Substitutions in a minibinder against a pyridoxamine 5'-phosphate oxidase domain protein

The target was a pyridoxamine 5'-phosphate oxidase N-terminal domain-containing protein from an unclassified Oleiphilus.

Target sequence: MAKNPEISTEQIQTEIAELNEQIQTLQLATLGKDKEPCISYTPFLKTGSAYYIFISQLATHTHNLLAHPSLSILIIEDEDKSKNVFARKRLNLKCKAEELKQEDPEWNNILDGFEKRHGNTVKLLRSLPDFHLFRLTAVSGTYVKGFGQAFELTGDDIKHIKA

Starting binder sequence: MSEEERMAKDYFDAVSDYIRENADEIGPDLARSIAKAAEHKRKAATGQALIEFADDLRREFPDSPFADELADDTEGAEAMIFGG

Modelled complex:
Amino acid sequence: MAKNPEISTEQIQTEIAELNEQIQTLQLATLGKDKEPCISYTPFLKTGSAYYIFISQLATHTHNLLAHPSLSILIIEDEDKSKNVFARKRLNLKCKAEELKQEDPEWNNILDGFEKRHGNTVKLLRSLPDFHLFRLTAVSGTYVKGFGQAFELTGDDIKHIKA
Amino acid sequence: MSEEERMAKDYFDAVSDYIRENADEIGPDLARSIAKAAEHKRKAATGQALIEFADDLRREFPDSPFADELADDTEGAEAMIFGG
Repeated sequence: MAKNPEISTEQIQTEIAELNEQIQTLQLATLGKDKEPCISYTPFLKTGSAYYIFISQLATHTHNLLAHPSLSILIIEDEDKSKNVFARKRLNLKCKAEELKQEDPEWNNILDGFEKRHGNTVKLLRSLPDFHLFRLTAVSGTYVKGFGQAFELTGDDIKHIKA
Repeated sequence: MSEEERMAKDYFDAVSDYIRENADEIGPDLARSIAKAAEHKRKAATGQALIEFADDLRREFPDSPFADELADDTEGAEAMIFGG
């Protein structure tokens, strides 16, 4: 029996779903002024095929996404949960951002999910006019679960990355 | 009025609505006392006012789980509005 058997697409999809549930915030890389990289983080909701973030008008990453709607996101296991810091379980996705407006039919359903996941802080904030809801759609990415266990994600395709 | 002052005022207006929604559960005297504290801090309309409101809630209503949770939520809101 091999010590590192081939892992099915279904197993990888399940592990990604578990990571999305366990981790409450994502880190995001946005394009700043003069094309400078900008790193930040925010609570997120994964529902359906997309990731959602709800961010303040005052925040730099909000201005960056409004000006340039391409970003990368990172969802990574906590350091104290990792057996080896060089091989932390993680998901790195290249995304396109689309802003939703209060008039969109999905607005309340998505924010209901956000409130259920993150609690009353969301309830207090969701009525404020200066928060922006973004739908983040993954174009491609990488899932890593250990040494020699990296997988390229393109749409629905999952491919083991070999050296 | 700055965008920051407007958002702070809007937060306190949301707090007032939230208190009214919960007035039956927490009782009219507590609801009025918390609303008075919120309106007092609303006048300053700053991120610091949110932090001071959270501190006031914990100091003035130490035995209220509602006030304790609202203090935590207010600190989270301050970070979401002004810190990110």

All structures and binding outcomes here were computed predictions, and none was tested by experiment.

The first design changed isoleucine 81 to tyrosine in the binder's fourth helix, and the starting design was predicted to remain by far the better binder. Ile81 had lain against the target's Leu125, Leu128 and Phe131. Tyrosine kept the backbone hydrogen bond to target Ser56 and added one to Asp130, but left Leu128. The bulky, polar-tipped ring probably suited this hydrophobic patch less well, and the starting sequence stayed as the working design.

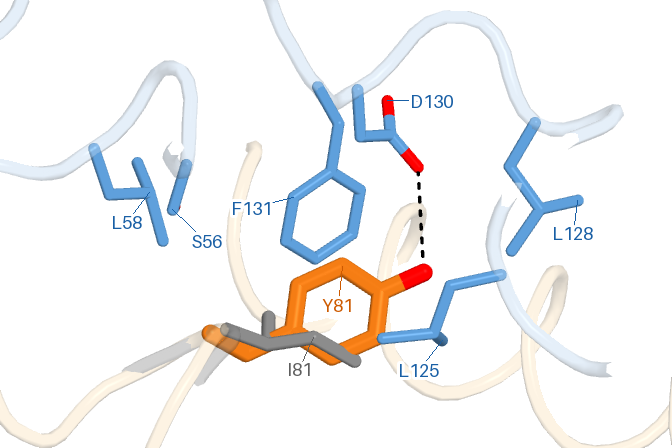
Isoleucine 81 to tyrosine, with the old side chain gray, the new one orange, and target residues including Leu125, Leu128, Asp130 and Phe131 blue. Here and below, any dashes link polar atoms that lie close in one sampled model; the description keeps to bonds found in a majority of the models.

The design changing leucine 70 to phenylalanine, in the same helix, behaved in the model as a poorer binder. Leucine had only grazed target Leu124, whereas the ring rested against it. However, binder Asp73 lost its own contact with Leu124, and binder Tyr18 lost its hydrogen bond to target Asn120, suggesting that the larger residue disturbed its neighbors.

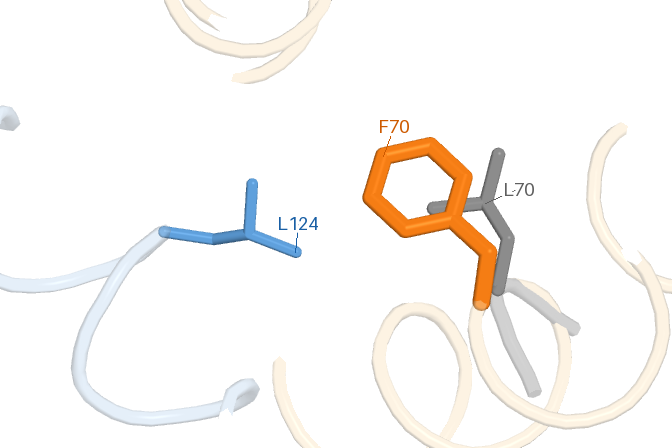
Leucine 70 to phenylalanine, with target Leu124.

With methionine 7 changed to arginine in the first helix, the predicted association deteriorated. Arginine formed a salt bridge with target Asp130 but gave up methionine's contact with Phe131, and binder Glu3 parted from target Leu58. The charge pair apparently did not repay the lost nonpolar packing.

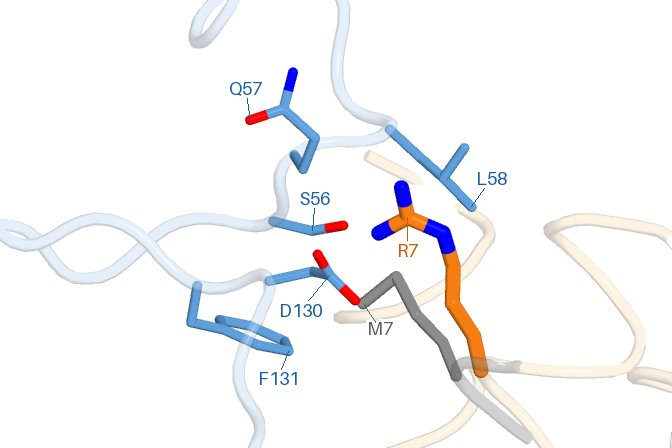
Methionine 7 to arginine, near target Leu58, Asp130 and Phe131.

For tyrosine 11 to arginine, also in the first helix, the computed verdict was strong destabilization of binding. Tyr11 had rested on target Leu124, while arginine turned to Leu128 and paired with Asp130. Binder Asp73 also left Leu124, so uncovering that leucine was a plausible cost.

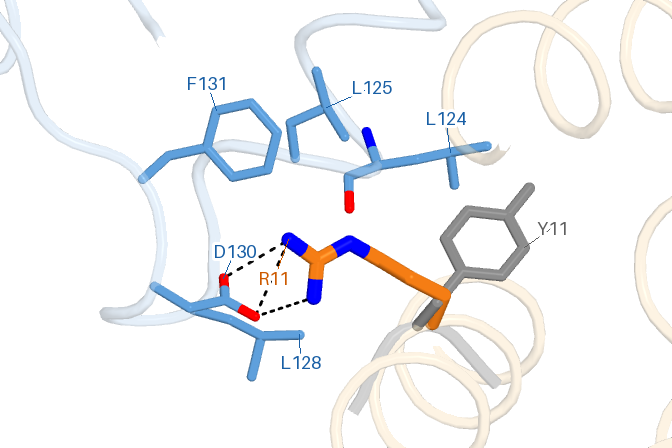
Tyrosine 11 to arginine, near target Leu124, Leu128 and Asp130.

According to the model, changing glutamate 21 to aspartate probably left recognition of the target intact. The shorter side chain in the first helix no longer reached target Lys123, which suggested that glutamate's salt bridge had contributed little, as is common for charge pairs exposed to water. The working design kept glutamate.

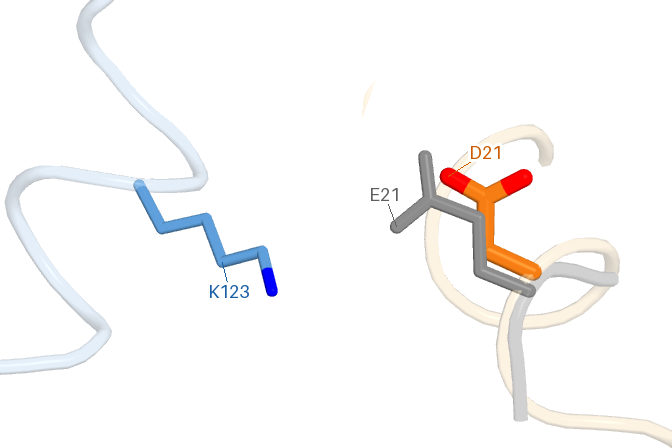
Glutamate 21 to aspartate, with target Lys123.

When alanine 77 to leucine was introduced in the fourth helix, the prediction was severe impairment of binding. Alanine had sat against target Leu125, but with leucine the binder could not be placed reliably. There may have been too little room for a branched side chain, although no dependable contacts were available to confirm it.

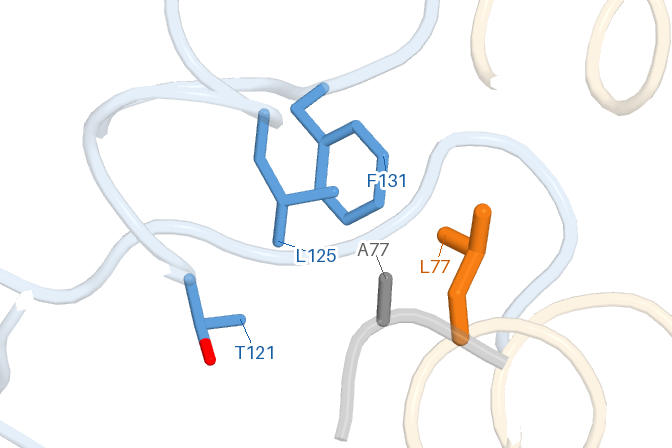
Alanine 77 to leucine, near target Thr121, Leu125 and Phe131.

Once alanine 35 to leucine and glycine 84 to leucine were made together, the working design was predicted to be outperformed. Position 35, in the second helix, had no persistent target contact before or after. At the binder's terminus, Gly84 had brushed target Ala59, Thr60 and His61, and leucine merely brushed Ala59 and His61. The salt bridge from binder Glu21 was lost. These contacts did not explain the gain, and neither substitution could be credited alone. Both entered the working design.

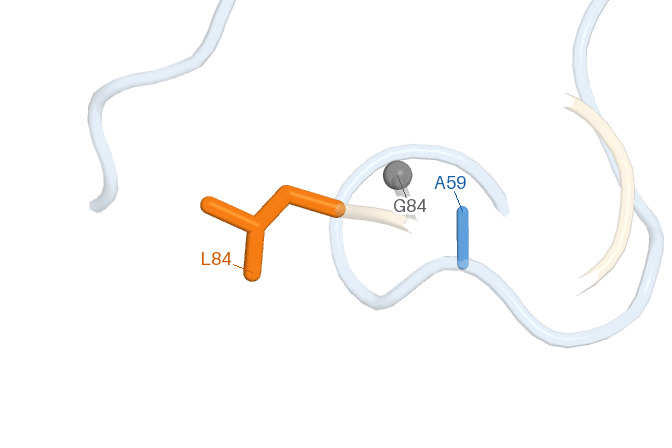
Glycine 84 to leucine, with target Ala59.

The design changing leucine 84 to phenylalanine was modelled as roughly equivalent to the working design. The ring made fuller contact with target Ala59 and His61, but extra packing at a presumably mobile chain end seemed to be worth little. Leu84 was retained.

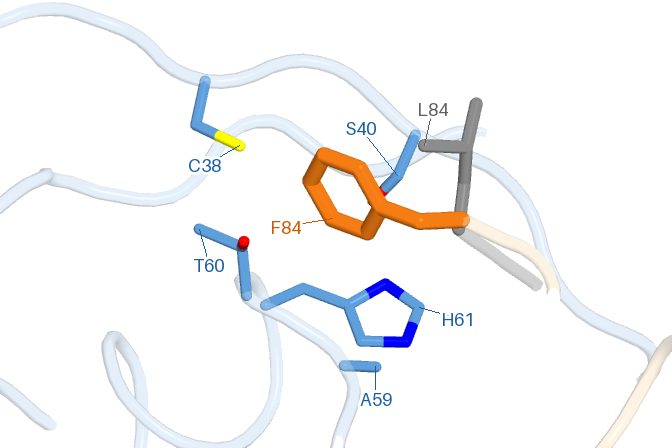
Leucine 84 to phenylalanine, near target Ala59, Thr60 and His61.

With alanine 38 changed to leucine in the second helix, the modelled association weakened. Neither residue held a contact with the target, yet binder Tyr18 lost both its packing and its hydrogen bond with target Asn120. The added bulk may have acted indirectly by shifting the binder's helices.

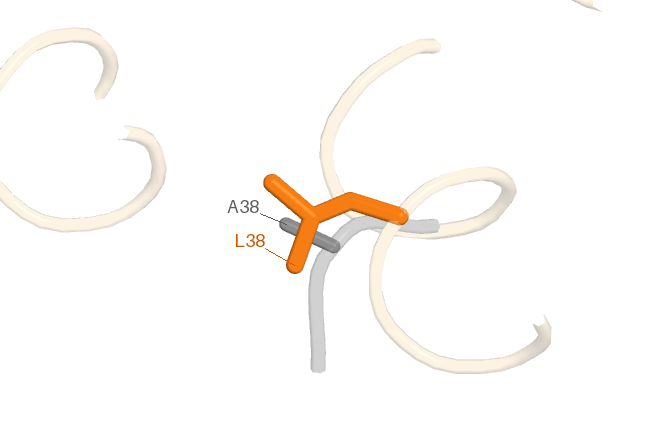
Alanine 38 to leucine, with no target residue close enough to be drawn.

Changing tyrosine 11 to isoleucine was computed to be strongly destabilizing for binding. In the working design the ring lay against target Leu124 and Leu125, whereas isoleucine only skimmed Leu125 and Leu128. Binder Asp10 gained contact with target Leu128, but binder Ile81 lost Leu125. Since arginine had also abandoned Leu124, the position appeared to need the reach and broad face of the ring, which hydrophobicity alone could not replace.

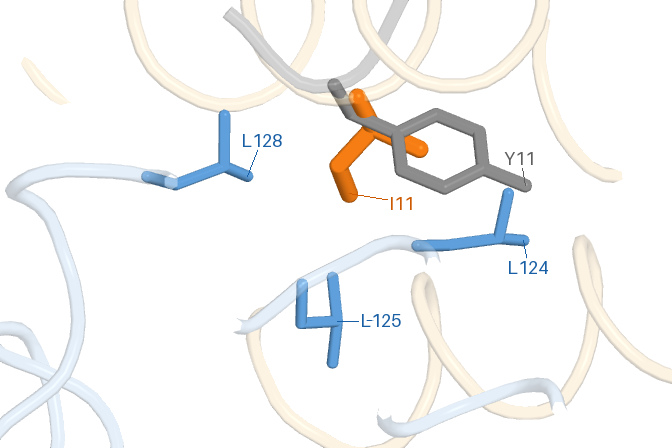
Tyrosine 11 to isoleucine, with target Leu124, Leu125 and Leu128.

In the model, changing tyrosine 18 to phenylalanine in the first helix probably enhanced recognition of the target. Removing the hydroxyl removed the hydrogen bond to target Asn120, but the ring still lay against Asn120, Lys123 and Leu124. Binder Met7 regained target Phe131, and binder Glu21 regained its salt bridge. The ring thus seemed to be the useful part, and the helix perhaps settled better without the hydroxyl. Phe18 joined the working design.

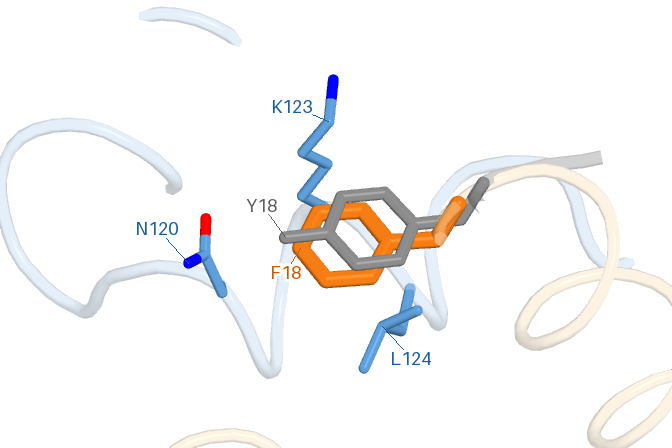
Tyrosine 18 to phenylalanine, with target Asn120, Lys123 and Leu124.

When alanine 77 to arginine and methionine 80 to serine were introduced together, the predicted verdict was a large impairment. Both original residues had touched target Leu125, and Met80 had also reached Phe131. The new design had no trustworthy binding arrangement. Crowding at position 77, loss of hydrophobic surface at position 80, or both could have been responsible.

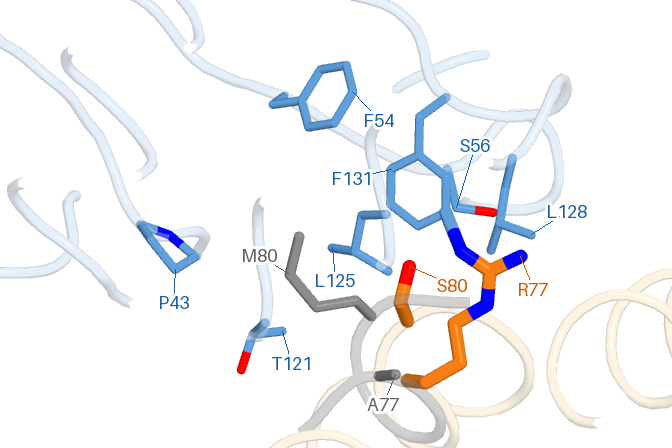
Alanine 77 to arginine and methionine 80 to serine, near target Pro43, Leu125 and Phe131.

Once alanine 77 was changed to serine, the working design was predicted to be about matched as a binder. Serine preserved alanine's contact with target Leu125. Set beside the leucine result, this suggested that small size mattered more here than hydrophobicity. Alanine was kept.

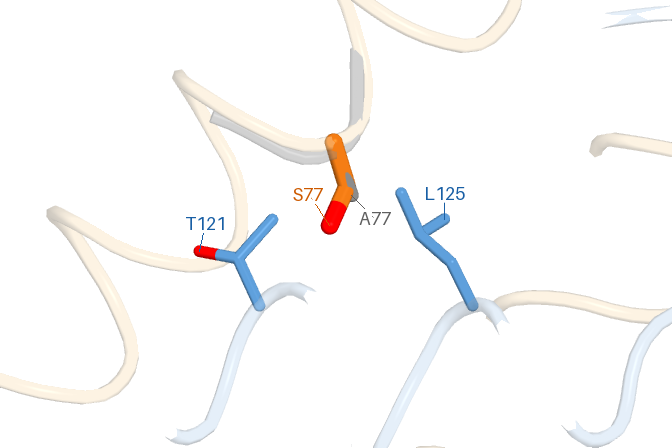
Alanine 77 to serine, with target Thr121 and Leu125.

The design combining alanine 77 to lysine with isoleucine 81 to valine behaved in the model as a badly compromised binder. The original pair had covered target Leu125, with Ile81 also meeting Phe131 and Ser56, but the altered binder found no convincing placement. This again fitted a size limit at position 77, although the effect of the shorter valine could not be separated out.

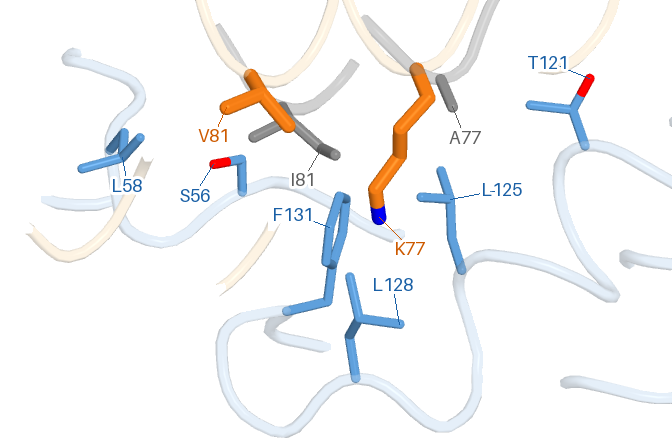
Alanine 77 to lysine and isoleucine 81 to valine, laid onto the earlier design's pose near target Ser56, Leu125 and Phe131.

With tyrosine 11 changed to glutamate and glutamate 21 to lysine, the predicted association deteriorated sharply, and the binder's position became uncertain. Tyr11 had covered target Leu124, and Glu21 had paired with target Lys123. Loss of the ring was the likelier cause, given the earlier designs at both positions, but repulsion between the lysines might have contributed.

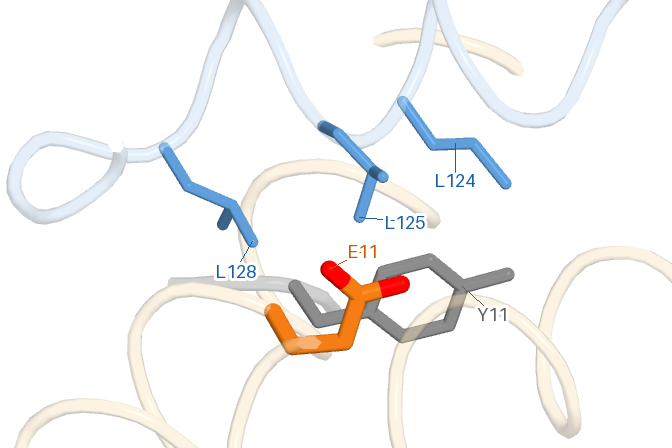
Tyrosine 11 to glutamate, with target Leu124, Leu125 and Leu128.

For aspartate 73 to asparagine in the fourth helix, the computed verdict was destabilization of binding. Aspartate had hydrogen bonded to both the backbone and the side chain of target Thr121. Asparagine still bonded to Thr121, but in a different arrangement, and no longer touched Leu124. Binder Glu69 gained a hydrogen bond to target Asn120, while binder Met7 lost target Phe131. A carboxylate was probably the better partner for the backbone near the start of this target helix.

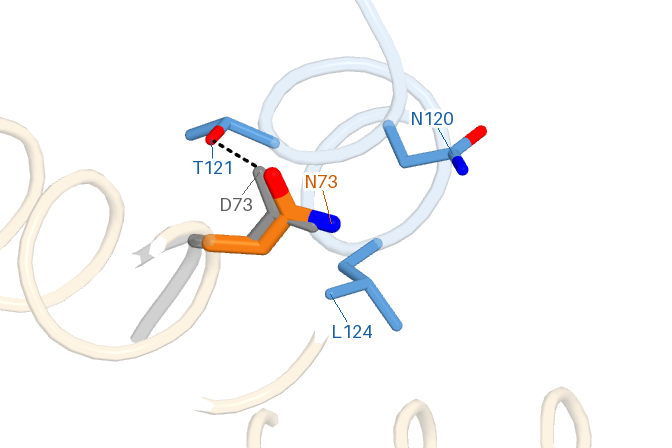
Aspartate 73 to asparagine, with target Asn120, Thr121 and Leu124.

According to the model, changing glutamate 3 to leucine in the first helix probably enhanced recognition of the target. Glutamate had touched target Leu58 while holding its negative charge close to Asp130. Leucine fitted against Gln57, Leu58 and Asp130, so it likely relieved repulsion and extended the packing at once. The substitution was kept.

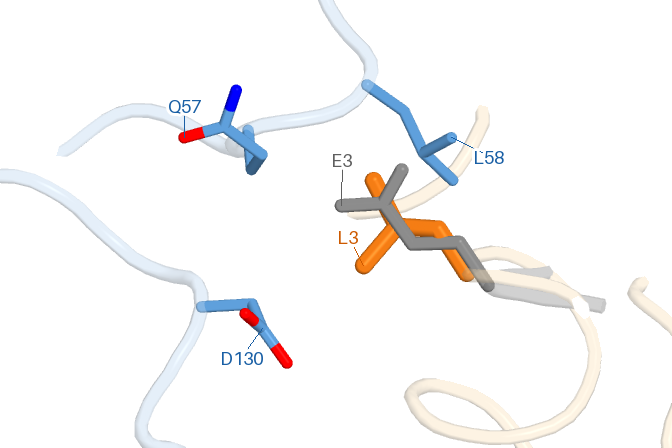
Glutamate 3 to leucine, with target Gln57, Leu58 and Asp130.

The best design overall therefore carried Leu3, Phe18, Leu35 and Leu84. It was predicted to bind far better than the starting design, and its interface was modelled with confidence.

Final binder sequence: MSLEERMAKDYFDAVSDFIRENADEIGPDLARSILKAAEHKRKAATGQALIEFADDLRREFPDSPFADELADDTEGAEAMIFGL

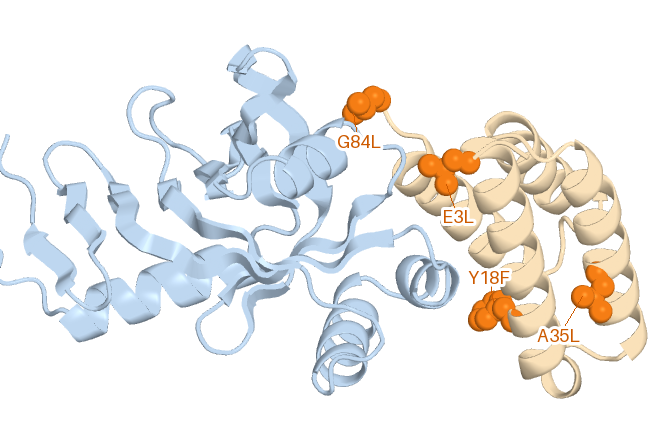
The whole final complex, with the target pale blue, the binder pale orange, and side chains that differ from the start as orange spheres.

Taken together, the predictions favored a binder whose first and fourth helices covered the target's Leu58, Leu124, Leu125 and Phe131 with well-fitted, largely nonpolar side chains. On the first helix this meant leucine rather than an acid at position 3, methionine at 7, tyrosine at 11 and phenylalanine at 18. On the fourth it meant aspartate at 73 to bond with target Thr121, alanine or serine at 77, and isoleucine at 81. Binder Met80 and Phe82 added hydrophobic contact, and Arg6 paired with target Asp130, though none was varied alone. Positions 21 and 84 tolerated conservative changes. The predictions disfavored extra bulk at positions 38, 70, 77 and 81, loss of the ring at 11, and any trade of existing hydrophobic packing for a new polar bond to target Asp130.